Mutations in a nanobody designed against a VapC family toxin

The target is a VapC family toxin from a bacterial type II toxin-antitoxin system, and the binder is a nanobody of 118 residues. All structures and binding outcomes here are in silico predictions, not measurements.

Target sequence: MMLFDTCALLWVTLDPDSLTEEERNIALSDFEAGEAAVSSISFWEVGAKIKKNRIDIGMPLEEYIHKIHLFGGFEIIPVDEMIWMENIRLNWDHRDPADRTIVATAGLRGIPILTKDMTIRAYYPNQGWL

Starting nanobody: EVQLQASGGGLVQPGGSLRLSCAASGITLSKYLTSWYRQAPGKQREVVATIFALGFTSYQDSVEGRFTISRDMAKNTVYLQMNSLKPEDTAVYFCNAVGLSRGGLDYWGQGTQVTVSS

This is the structural model for those sequences.
């Protein structure tokens, strides 16, 4: 089981050319094994980026979420109070709530994160990409 | 300029088959998320099938097992193979391609009519 961060989600669904062949193959293996996960906070983060004109996914957020659900290849992990408490507990001076939620989710599950974000990688060494 | 051309619709009897084609120019479809949508009279447009850029597919529940989305990279074309057609599949079918980029592509081809009737 591997937790995709928000950028990893966007790359594998909308822009895989931003990934190396090895990174794509790891993601493909996770989908085939039923071991891909994403936090529901990533949908909030996509929506926030669209609203701030930082990305354009070419469809309404609701439609993107619908296509992800129909795909069924991700376990979508809701953010519950256990995850929020772990988010607060992190001894990490990084303030981004979405990054903290993703790290907290992965930490509670004991699973790697698929990410290229060097701030996450420095704090959470259990990683799905090299 | 990006163009998507949907074709292959027609009139078929219940239980019949059709193959729709969405041919693209101006983009390489395999780099994009491509979807087939349909719109029946008086209804909202709905997604029917999607092929993600990595090649994974998804389907609306009502068509899964009957419809298959695929692509031919050499022809820059996405297909929708529709088997075991039912009257409720009657609609205009559209193809669309989107990608993650600044100013993303939300391009819609002309629709192709599919009519399933005795």
């Amino acid at each position: 089981m591997m937790l995709f961060d928000t950028c990893a989600l966007l790359w594998v669904t909308l822009d895989p050319d931003s990934l190396t062949e090895e990174e794509r193959n790891i993601a493909l293996s996770d989908f085939e094994a039923g071991e891909a996960a994403v936090s529901s906070i990533s949908f909030w983060e996509v929506g926030a980026k669209i609203k701030k004109n930082r990305i354009d996914i070419g469809m309404p957020l609701e439609e993107y979420i619908h296509k992800i659900h129909l795909f069924g290849g991700f376990e979508i992990i809701p953010v519950d109070e256990m995850i929020w408490m772990e988010n607060i507990r992190l001894n990490w001076d990084h303030r981004d709530p979405a990054d903290r939620t993703i790290v907290a989710t992965a930490g509670l599950r004991g699973i790697p994160i698929l990410t290229k974000d060097m701030t996450i990688r420095a704090y959470y060494p259990n990683q799905g990409w090299l | 300029e990006v163009q998507l051309q949907a074709s292959g619709g027609g009139l078929v009897q219940p239980g019949g088959s059709l193959r729709l084609s969405c041919a693209a120019s101006g983009i390489t479809l395999s780099k994009y998320l491509t979807s087939w949508y349909r719109q029946a009279p008086g209804k909202q447009r709905e997604v029917v099938a999607t092929i993600f850029a990595l090649g994974f597919t998804s389907y609306q529940d009502s068509v899964e097992g009957r419809f298959t989305i695929s692509r031919d990279m050499a022809k820059n074309t996405v297909y929708l193979q529709m088997n075991s057609l039912k009257p409720e599949d009657t609609a205009v079918y559209f193809c669309n391609a989107v990608g993650l980029s600044r100013g993303g592509l939300d391009y819609w081809g002309q629709g192709t009519q599919v009519t399933v009737s005795s």

Numbering is sequential along each chain and follows no antibody scheme. The starting design uses all three CDRs and part of its framework. In CDR2, Phe52, Ala53, Leu54, Phe56 and Ser58 cover a largely hydrophobic target surface that includes Val12, Pro16, Phe31, Ile68 and Phe71. Binder Lys31 forms a salt bridge with target Asp17, binder Ser35 and Tyr37 hydrogen-bond to target Lys67, and Tyr37 also bonds to target Glu63. CDR3 lies against target Leu14, Asp15 and the loop around Asp56 and Gly58.

Every mutation is in the binder. Each variant is built on and compared with the current lead, initially the starting design, and its mutations carry forward only if it becomes the lead.

Variant 1. Gly99→Phe + Gly104→Tyr puts aromatic rings into CDR3. Gly99 grazes target Leu14 and Asp56, and the backbone of Gly104 hydrogen-bonds to that aspartate. With this pair included, the binder is predicted to fall far short of the current lead. No reliable binding pose emerges. The loop may need a glycine's flexibility or lack room for the rings, though either mutation could be responsible.

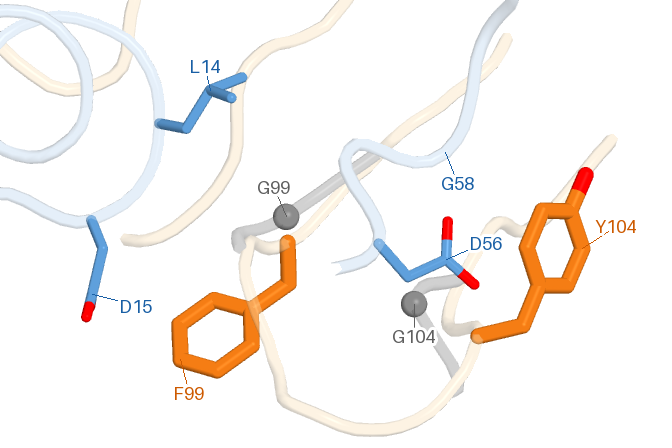
Gly99→Phe and Gly104→Tyr near target Leu14, Asp15, Asp56 and Gly58, with old side chains gray, new ones orange and target residues blue. In every panel, a dashed line is a polar contact in that particular model; only those that persist from model to model count as bonds in the text.

Variant 2. Phe52→Ala + Asp106→Asn alters a ring resting on target Thr13, Lys67, Ile68 and Phe71, and an aspartate resting on target Gly58. Predicted binding is far worse than the current lead's. Ala52 no longer reaches Lys67 or Ile68, while Asn106 hydrogen-bonds to the Gly58 backbone. Removing a large, central hydrophobic side chain is the likelier cause, and new contacts from binder Thr50 and Ala53 evidently do not compensate.

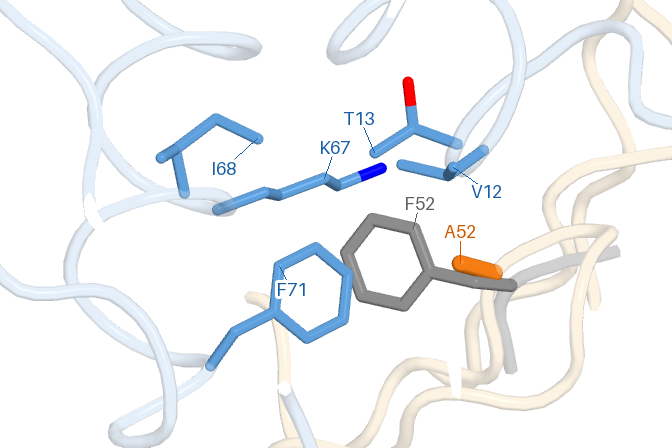
Phe52→Ala with target Val12, Thr13, Lys67, Ile68 and Phe71.

Variant 3. Leu54→Arg + Gly104→Val replaces the leucine lying on target Val12, Pro16 and Arg24, along with the glycine bonded to target Asp56. Following these mutations, the binder is expected to bind far more weakly, and its position on the target is uncertain. Arginine would bring positive charge to a mostly nonpolar spot beside Arg24, and branched valine could restrict the CDR3 backbone.

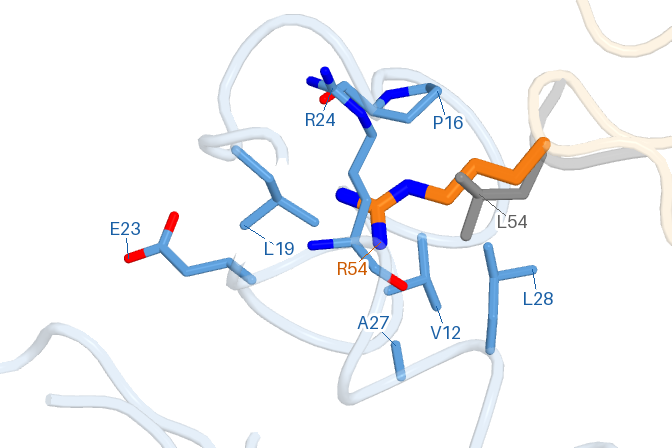
Leu54→Arg, laid onto the earlier design's pose, among target Val12, Pro16, Arg24 and Leu28.

Variant 4. Leu54→Glu + Gly104→Lys changes the same sites, giving each a charge opposite to its target neighbor, Arg24 or Asp56. This variant is predicted to bind far less strongly than the current lead, again without a dependable pose. Complementary charge appears insufficient, perhaps because glutamate suits the Val12 and Pro16 surface poorly or because CDR3 needs its glycine.

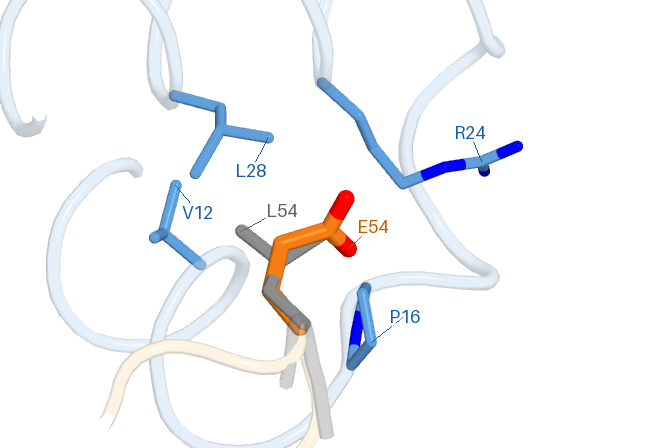
Leu54→Glu beside target Val12, Pro16, Arg24 and Leu28.

Variant 5. Ser35→Asn + Asp106→Glu lengthens the CDR1 serine that hydrogen-bonds to target Lys67 and the aspartate against target Gly58. Modelled recognition of the target is far poorer than in the current lead, and no pose can be trusted. Both side chains stay polar, so the trouble may be fit: a longer residue could crowd Lys67 or the Gly58 loop.

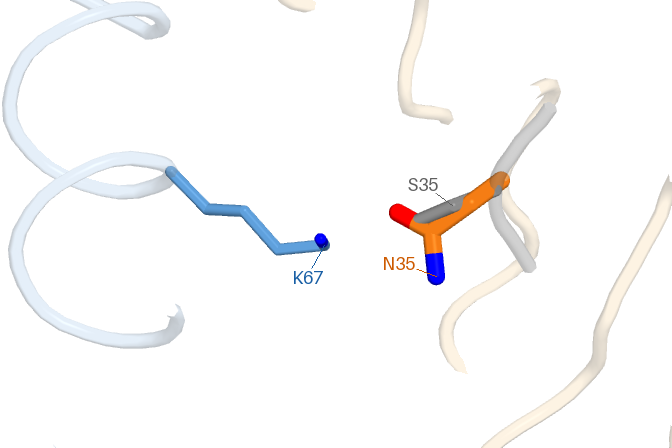
Ser35→Asn next to target Lys67.

Variant 6. Leu54→Gly + Phe56→Tyr + Asp106→Asn changes the residues covering target Val12, Pro16 and Arg24, target Phe31 and Phe71, and target Gly58, respectively. According to the prediction, the binder becomes far worse at holding the target and has no convincing pose. Glycine removes all side-chain packing and may loosen CDR2, while tyrosine brings a hydroxyl to a nonpolar patch. Their effects cannot be separated.

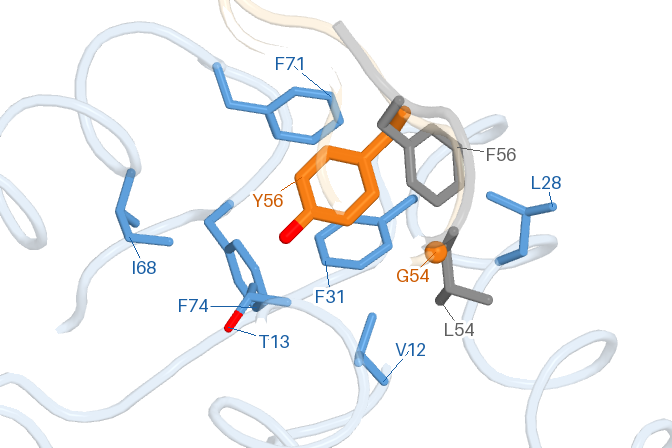
Phe56→Tyr and Leu54→Gly near target Val12, Leu28, Phe31 and Phe71.

Variant 7. Thr50→Trp + Gly99→Ser + Leu100→Phe enlarges three residues. Thr50 skims target Lys67, Gly99 skims target Leu14 and Asp56, and Leu100 sits on target Leu14, Asp15 and Ile55, with a backbone hydrogen bond to Leu14. With these included, the binder is expected to trail the current lead by a wide margin. Trp50 meets target Lys67 and Leu70, and Phe100 extends to target Leu10, Trp11 and Ile57, while Ser99 changes little. However, the backbone bond at 100 disappears and binder Ser58 loses Leu70, suggesting that the added bulk disturbs the fit.

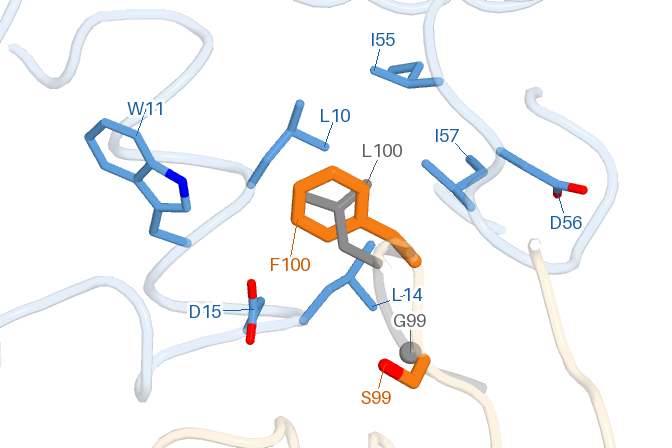
Leu100→Phe and Gly99→Ser with target Leu10, Trp11, Leu14, Asp15, Ile55 and Ile57.

Variant 8. Gly99→Leu + Asp106→Thr replaces the glycine near target Leu14 and Asp56 and the aspartate on target Gly58. Computed binding is on par with the current lead, which stays. Leu99 meets target Asp15 and Thr106 keeps Gly58. Binder Leu100 shifts from target Ile55 to Ile57, and binder Gly104 loses its bond to Asp56. Gains and losses may cancel, but position 99 can apparently accept a sizable side chain.

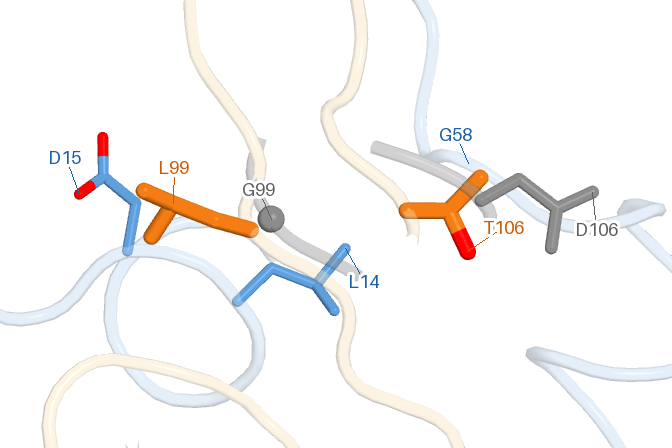
Gly99→Leu and Asp106→Thr with target Leu14, Asp15 and Gly58.

Variant 9. Leu54→Phe + Val98→Ile enlarges the leucine on target Val12, Pro16 and Arg24 and the CDR3 valine on target Gly58. After these mutations, the binder is predicted to bind far more weakly, with no well-defined pose. Both sites remain hydrophobic, which points to size or shape as the problem at one or both.

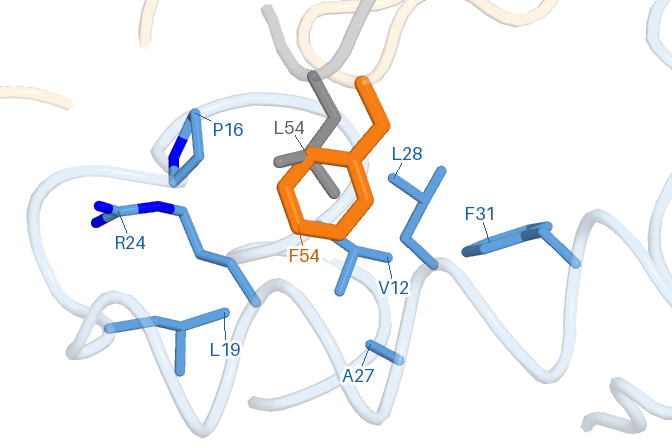
Leu54→Phe among target Val12, Pro16, Arg24, Leu28 and Phe31.

Variant 10. Phe56→Met + Asp106→Asn replaces the ring against target Phe31 and Phe71 and the aspartate against target Gly58. The variant is predicted to bind more strongly and becomes the current lead. Met56 keeps both aromatic partners, and its flexible chain may fit between them more easily. Asn106 adds a hydrogen bond to the Gly58 backbone, plausibly because an amide can donate one where a carboxylate cannot. Neither mutation is tested alone, but the result suggests that Asn106 is not what harms variants 2 and 6.

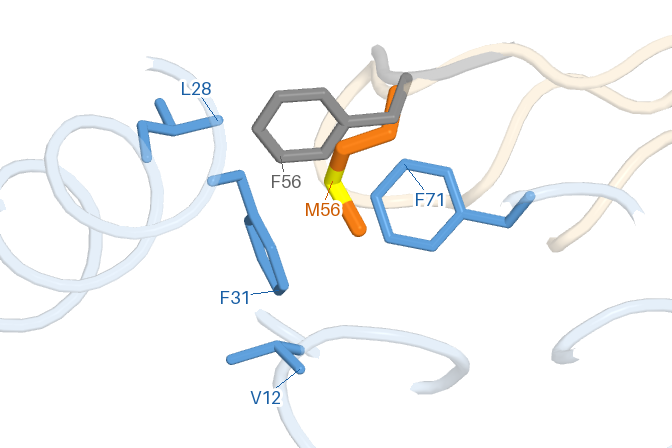
Phe56→Met with target Val12, Leu28, Phe31 and Phe71.

Variant 11. Tyr32→Phe + Leu54→Ala + Leu100→Ser trims three side chains. Tyr32 has no persistent target contact, Leu54 touches target Val12, Pro16, Arg24 and Leu28, and Leu100 touches target Leu14, Asp15 and Ile55. Predicted recognition improves, making this the current lead. Phe32 stays clear of the target, Ser100 keeps only Leu14, and Ala54 rests on Val12 with a backbone-to-backbone hydrogen bond. Binder Met56 gains target Phe4 and Val12, and binder Val47 gains target Leu70, while binder Phe52, Met56 and Ser58 leave target Phe71. Smaller side chains may let CDR2 settle closer, although the credit cannot be divided.

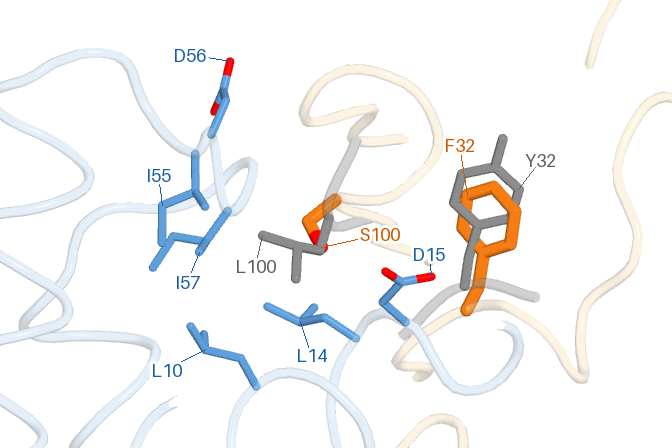
Leu100→Ser and Tyr32→Phe, shown with target Leu14, Asp15, Ile55 and Ile57.

Variant 12. Ser100→Pro + Gly104→Ser alters the serine on target Leu14 and the glycine that now only brushes target Asp56 and Gly58. The prediction makes this binder far worse at holding the target. Pro100 touches target Asp15 instead of Leu14, and the Ser104 backbone bonds to Asp56. Farther away, binder Met56 loses target Phe4 and Ala27, and binder Val47 loses target Leu70. A stiffer CDR3 may shift the whole binder.

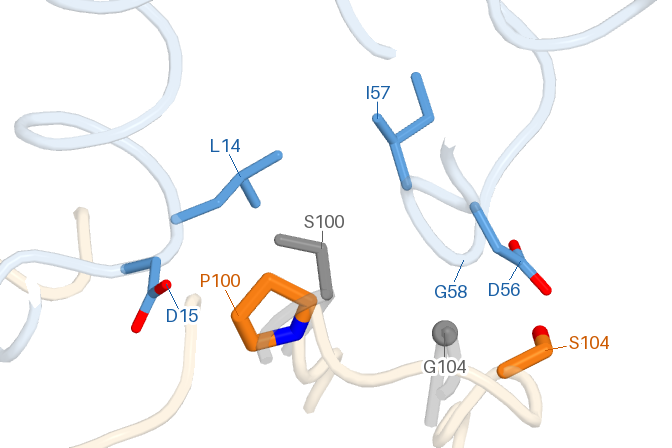
Ser100→Pro and Gly104→Ser near target Leu14, Asp15, Asp56 and Gly58.

Variant 13. Ala53→Gln + Thr57→Leu changes two CDR2 residues. Ala53 lies on target Leu14 and Pro16 and makes backbone hydrogen bonds with target Val12 and Thr13, while Thr57 only skirts target Phe31 and the Phe71 loop. With both included, the binder is expected to track the current lead closely, so they are not kept. Gln53 retains Pro16 and bonds to target Asp17 but gives up the backbone bonds, and Leu57 stays peripheral. Binder Met56 gains target Thr13 and Phe71, while binder Lys31, Leu33 and Val47 lose packing. It looks like an even trade.

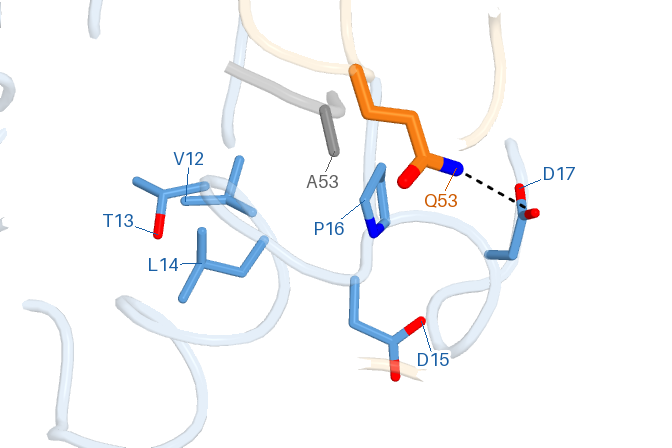
Ala53→Gln beside target Val12, Thr13, Leu14, Pro16 and Asp17.

Variant 14. Thr50→Leu + Tyr59→His replaces a threonine now resting on target Lys67 and a tyrosine whose backbone bonds to that of target Phe71. Predicted binding is better, and this variant becomes the current lead. Leu50 covers both Lys67 and target Leu70, and His59 keeps the backbone bond while also pressing against Phe71. Binder Phe52 gains target Phe74 and binder Asp61 gains Phe71, though binder Ser58 loses a bond to the Lys67 backbone. Fuller coverage of this hydrophobic loop is a likely explanation.

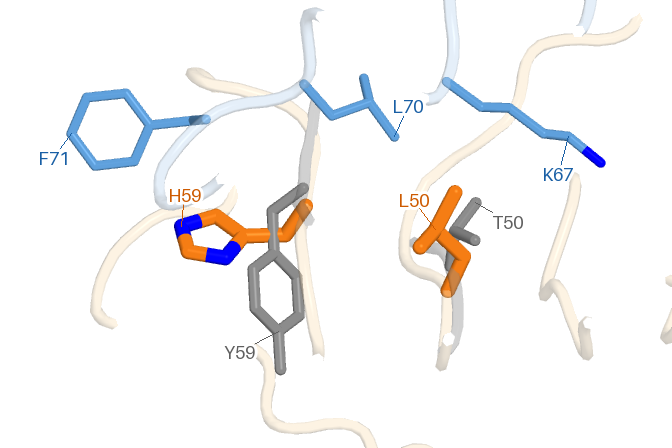
Tyr59→His and Thr50→Leu with target Lys67, Leu70 and Phe71.

Variant 15. Leu50→Thr + Ser100→Leu restores two starting residues, replacing the leucine on target Lys67 and Leu70 and the serine on target Leu14. Following these reversions, the binder is predicted to bind more weakly. Leu100 spreads over target Leu14, Asp15, Ile55 and Ile57, but Thr50 scarcely reaches Lys67. Binder Val47 loses Leu70, and binder Phe52 trades target Phe74 for Phe71. Extra CDR3 packing apparently fails to offset the looser fit around Leu70, and may contribute to it.

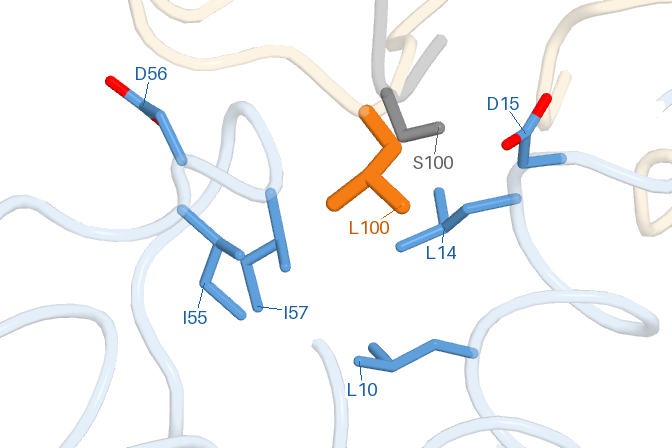
Ser100→Leu with target Leu14, Asp15, Ile55 and Ile57.

Variant 16. Gly99→Leu + Ser100→Lys + Gly104→Asp changes the serine on target Leu14 and two glycines lying lightly against target Asp56 and nearby residues. The variant is computed to bind less strongly than the current lead. Lys100 forms a salt bridge with target Asp15 and a backbone bond with Leu14, while Leu99 hardly engages and Asp104 makes no lasting contact. Since Leu99 is tolerated in variant 8, suspicion falls on the long lysine or on Asp104, which removes a glycine and puts negative charge near Asp56.

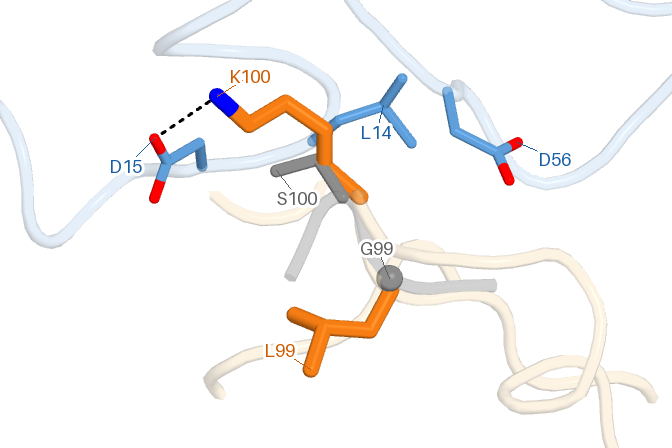
Ser100→Lys and Gly99→Leu with target Leu14, Asp15 and Asp56.

Variant 17. Thr57→Leu + Ser100→Gly replaces a threonine that grazes target Phe31 and Gly72 and the serine on target Leu14. Modelled recognition is poorer than in the current lead. Leu57 stays marginal, and Gly100 bonds to the Leu14 backbone but no longer packs there. Binder Leu50 and Ser58 lose target Leu70, with Leu50 moving to Phe71, and binder Phe52 loses target Phe74. Leu57 also appears in the neutral variant 13, so a slacker CDR3 is a plausible but unproven cause.

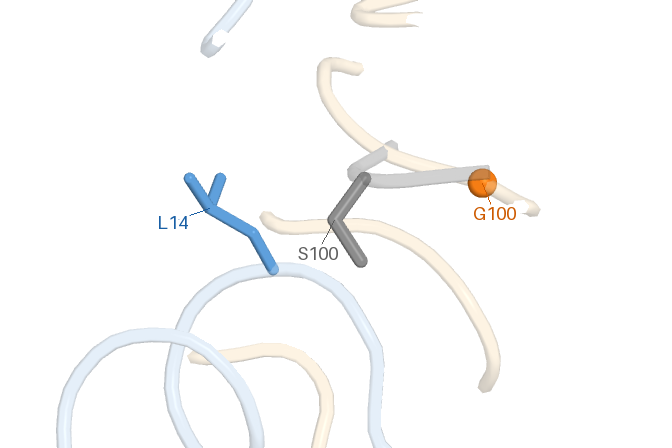
Ser100→Gly beside target Leu14, with the old binder laid onto the new pose.

The best design is variant 14, which carries Tyr32→Phe + Thr50→Leu + Leu54→Ala + Phe56→Met + Tyr59→His + Leu100→Ser + Asp106→Asn. It is predicted to bind far better than the starting design, and its interface is modelled with confidence.

Its sequence: EVQLQASGGGLVQPGGSLRLSCAASGITLSKFLTSWYRQAPGKQREVVALIFAAGMTSHQDSVEGRFTISRDMAKNTVYLQMNSLKPEDTAVYFCNAVGSSRGGLNYWGQGTQVTVSS

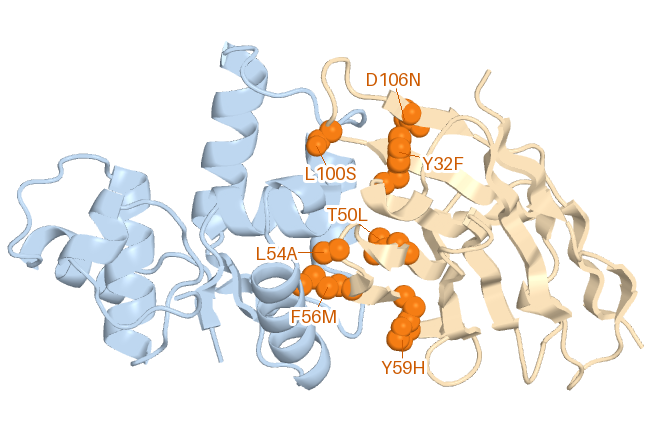
The whole final complex, with the target pale blue, the binder pale orange and side chains that differ from the start as orange spheres.

The predictions favor a close-fitting, largely hydrophobic CDR2, though individual preferences are inferred from combined mutations. Binder position 52 suits an aromatic ring against target Thr13, Ile68 and Phe74, and position 56 a flexible methionine among target Phe4, Val12, Ala27, Leu28 and Phe31. Alanines at binder 53 and 54 appear to let the backbone bond to target Val12 and Thr13. Binder Leu50, Val47 and Ser58 cover target Leu70, and binder His59 holds target Phe71.

Around this core, the favored design keeps its polar anchors: binder Lys31 to target Asp17, binder Ser35 and Tyr37 to target Lys67, and Tyr37 to target Glu63. In CDR3 the predictions favor a small serine at 100 against target Leu14, glycine at 104, and asparagine at 106 bonding to the target Gly58 backbone.

They argue against shrinking binder 52, placing charge, a ring or glycine at 54, and adding large rings at 50 or in CDR3. Every variant that replaces Gly104 is also predicted to bind worse. On this target, added contacts or a new salt bridge do not by themselves improve the prediction, and close seating of CDR2 appears to matter more.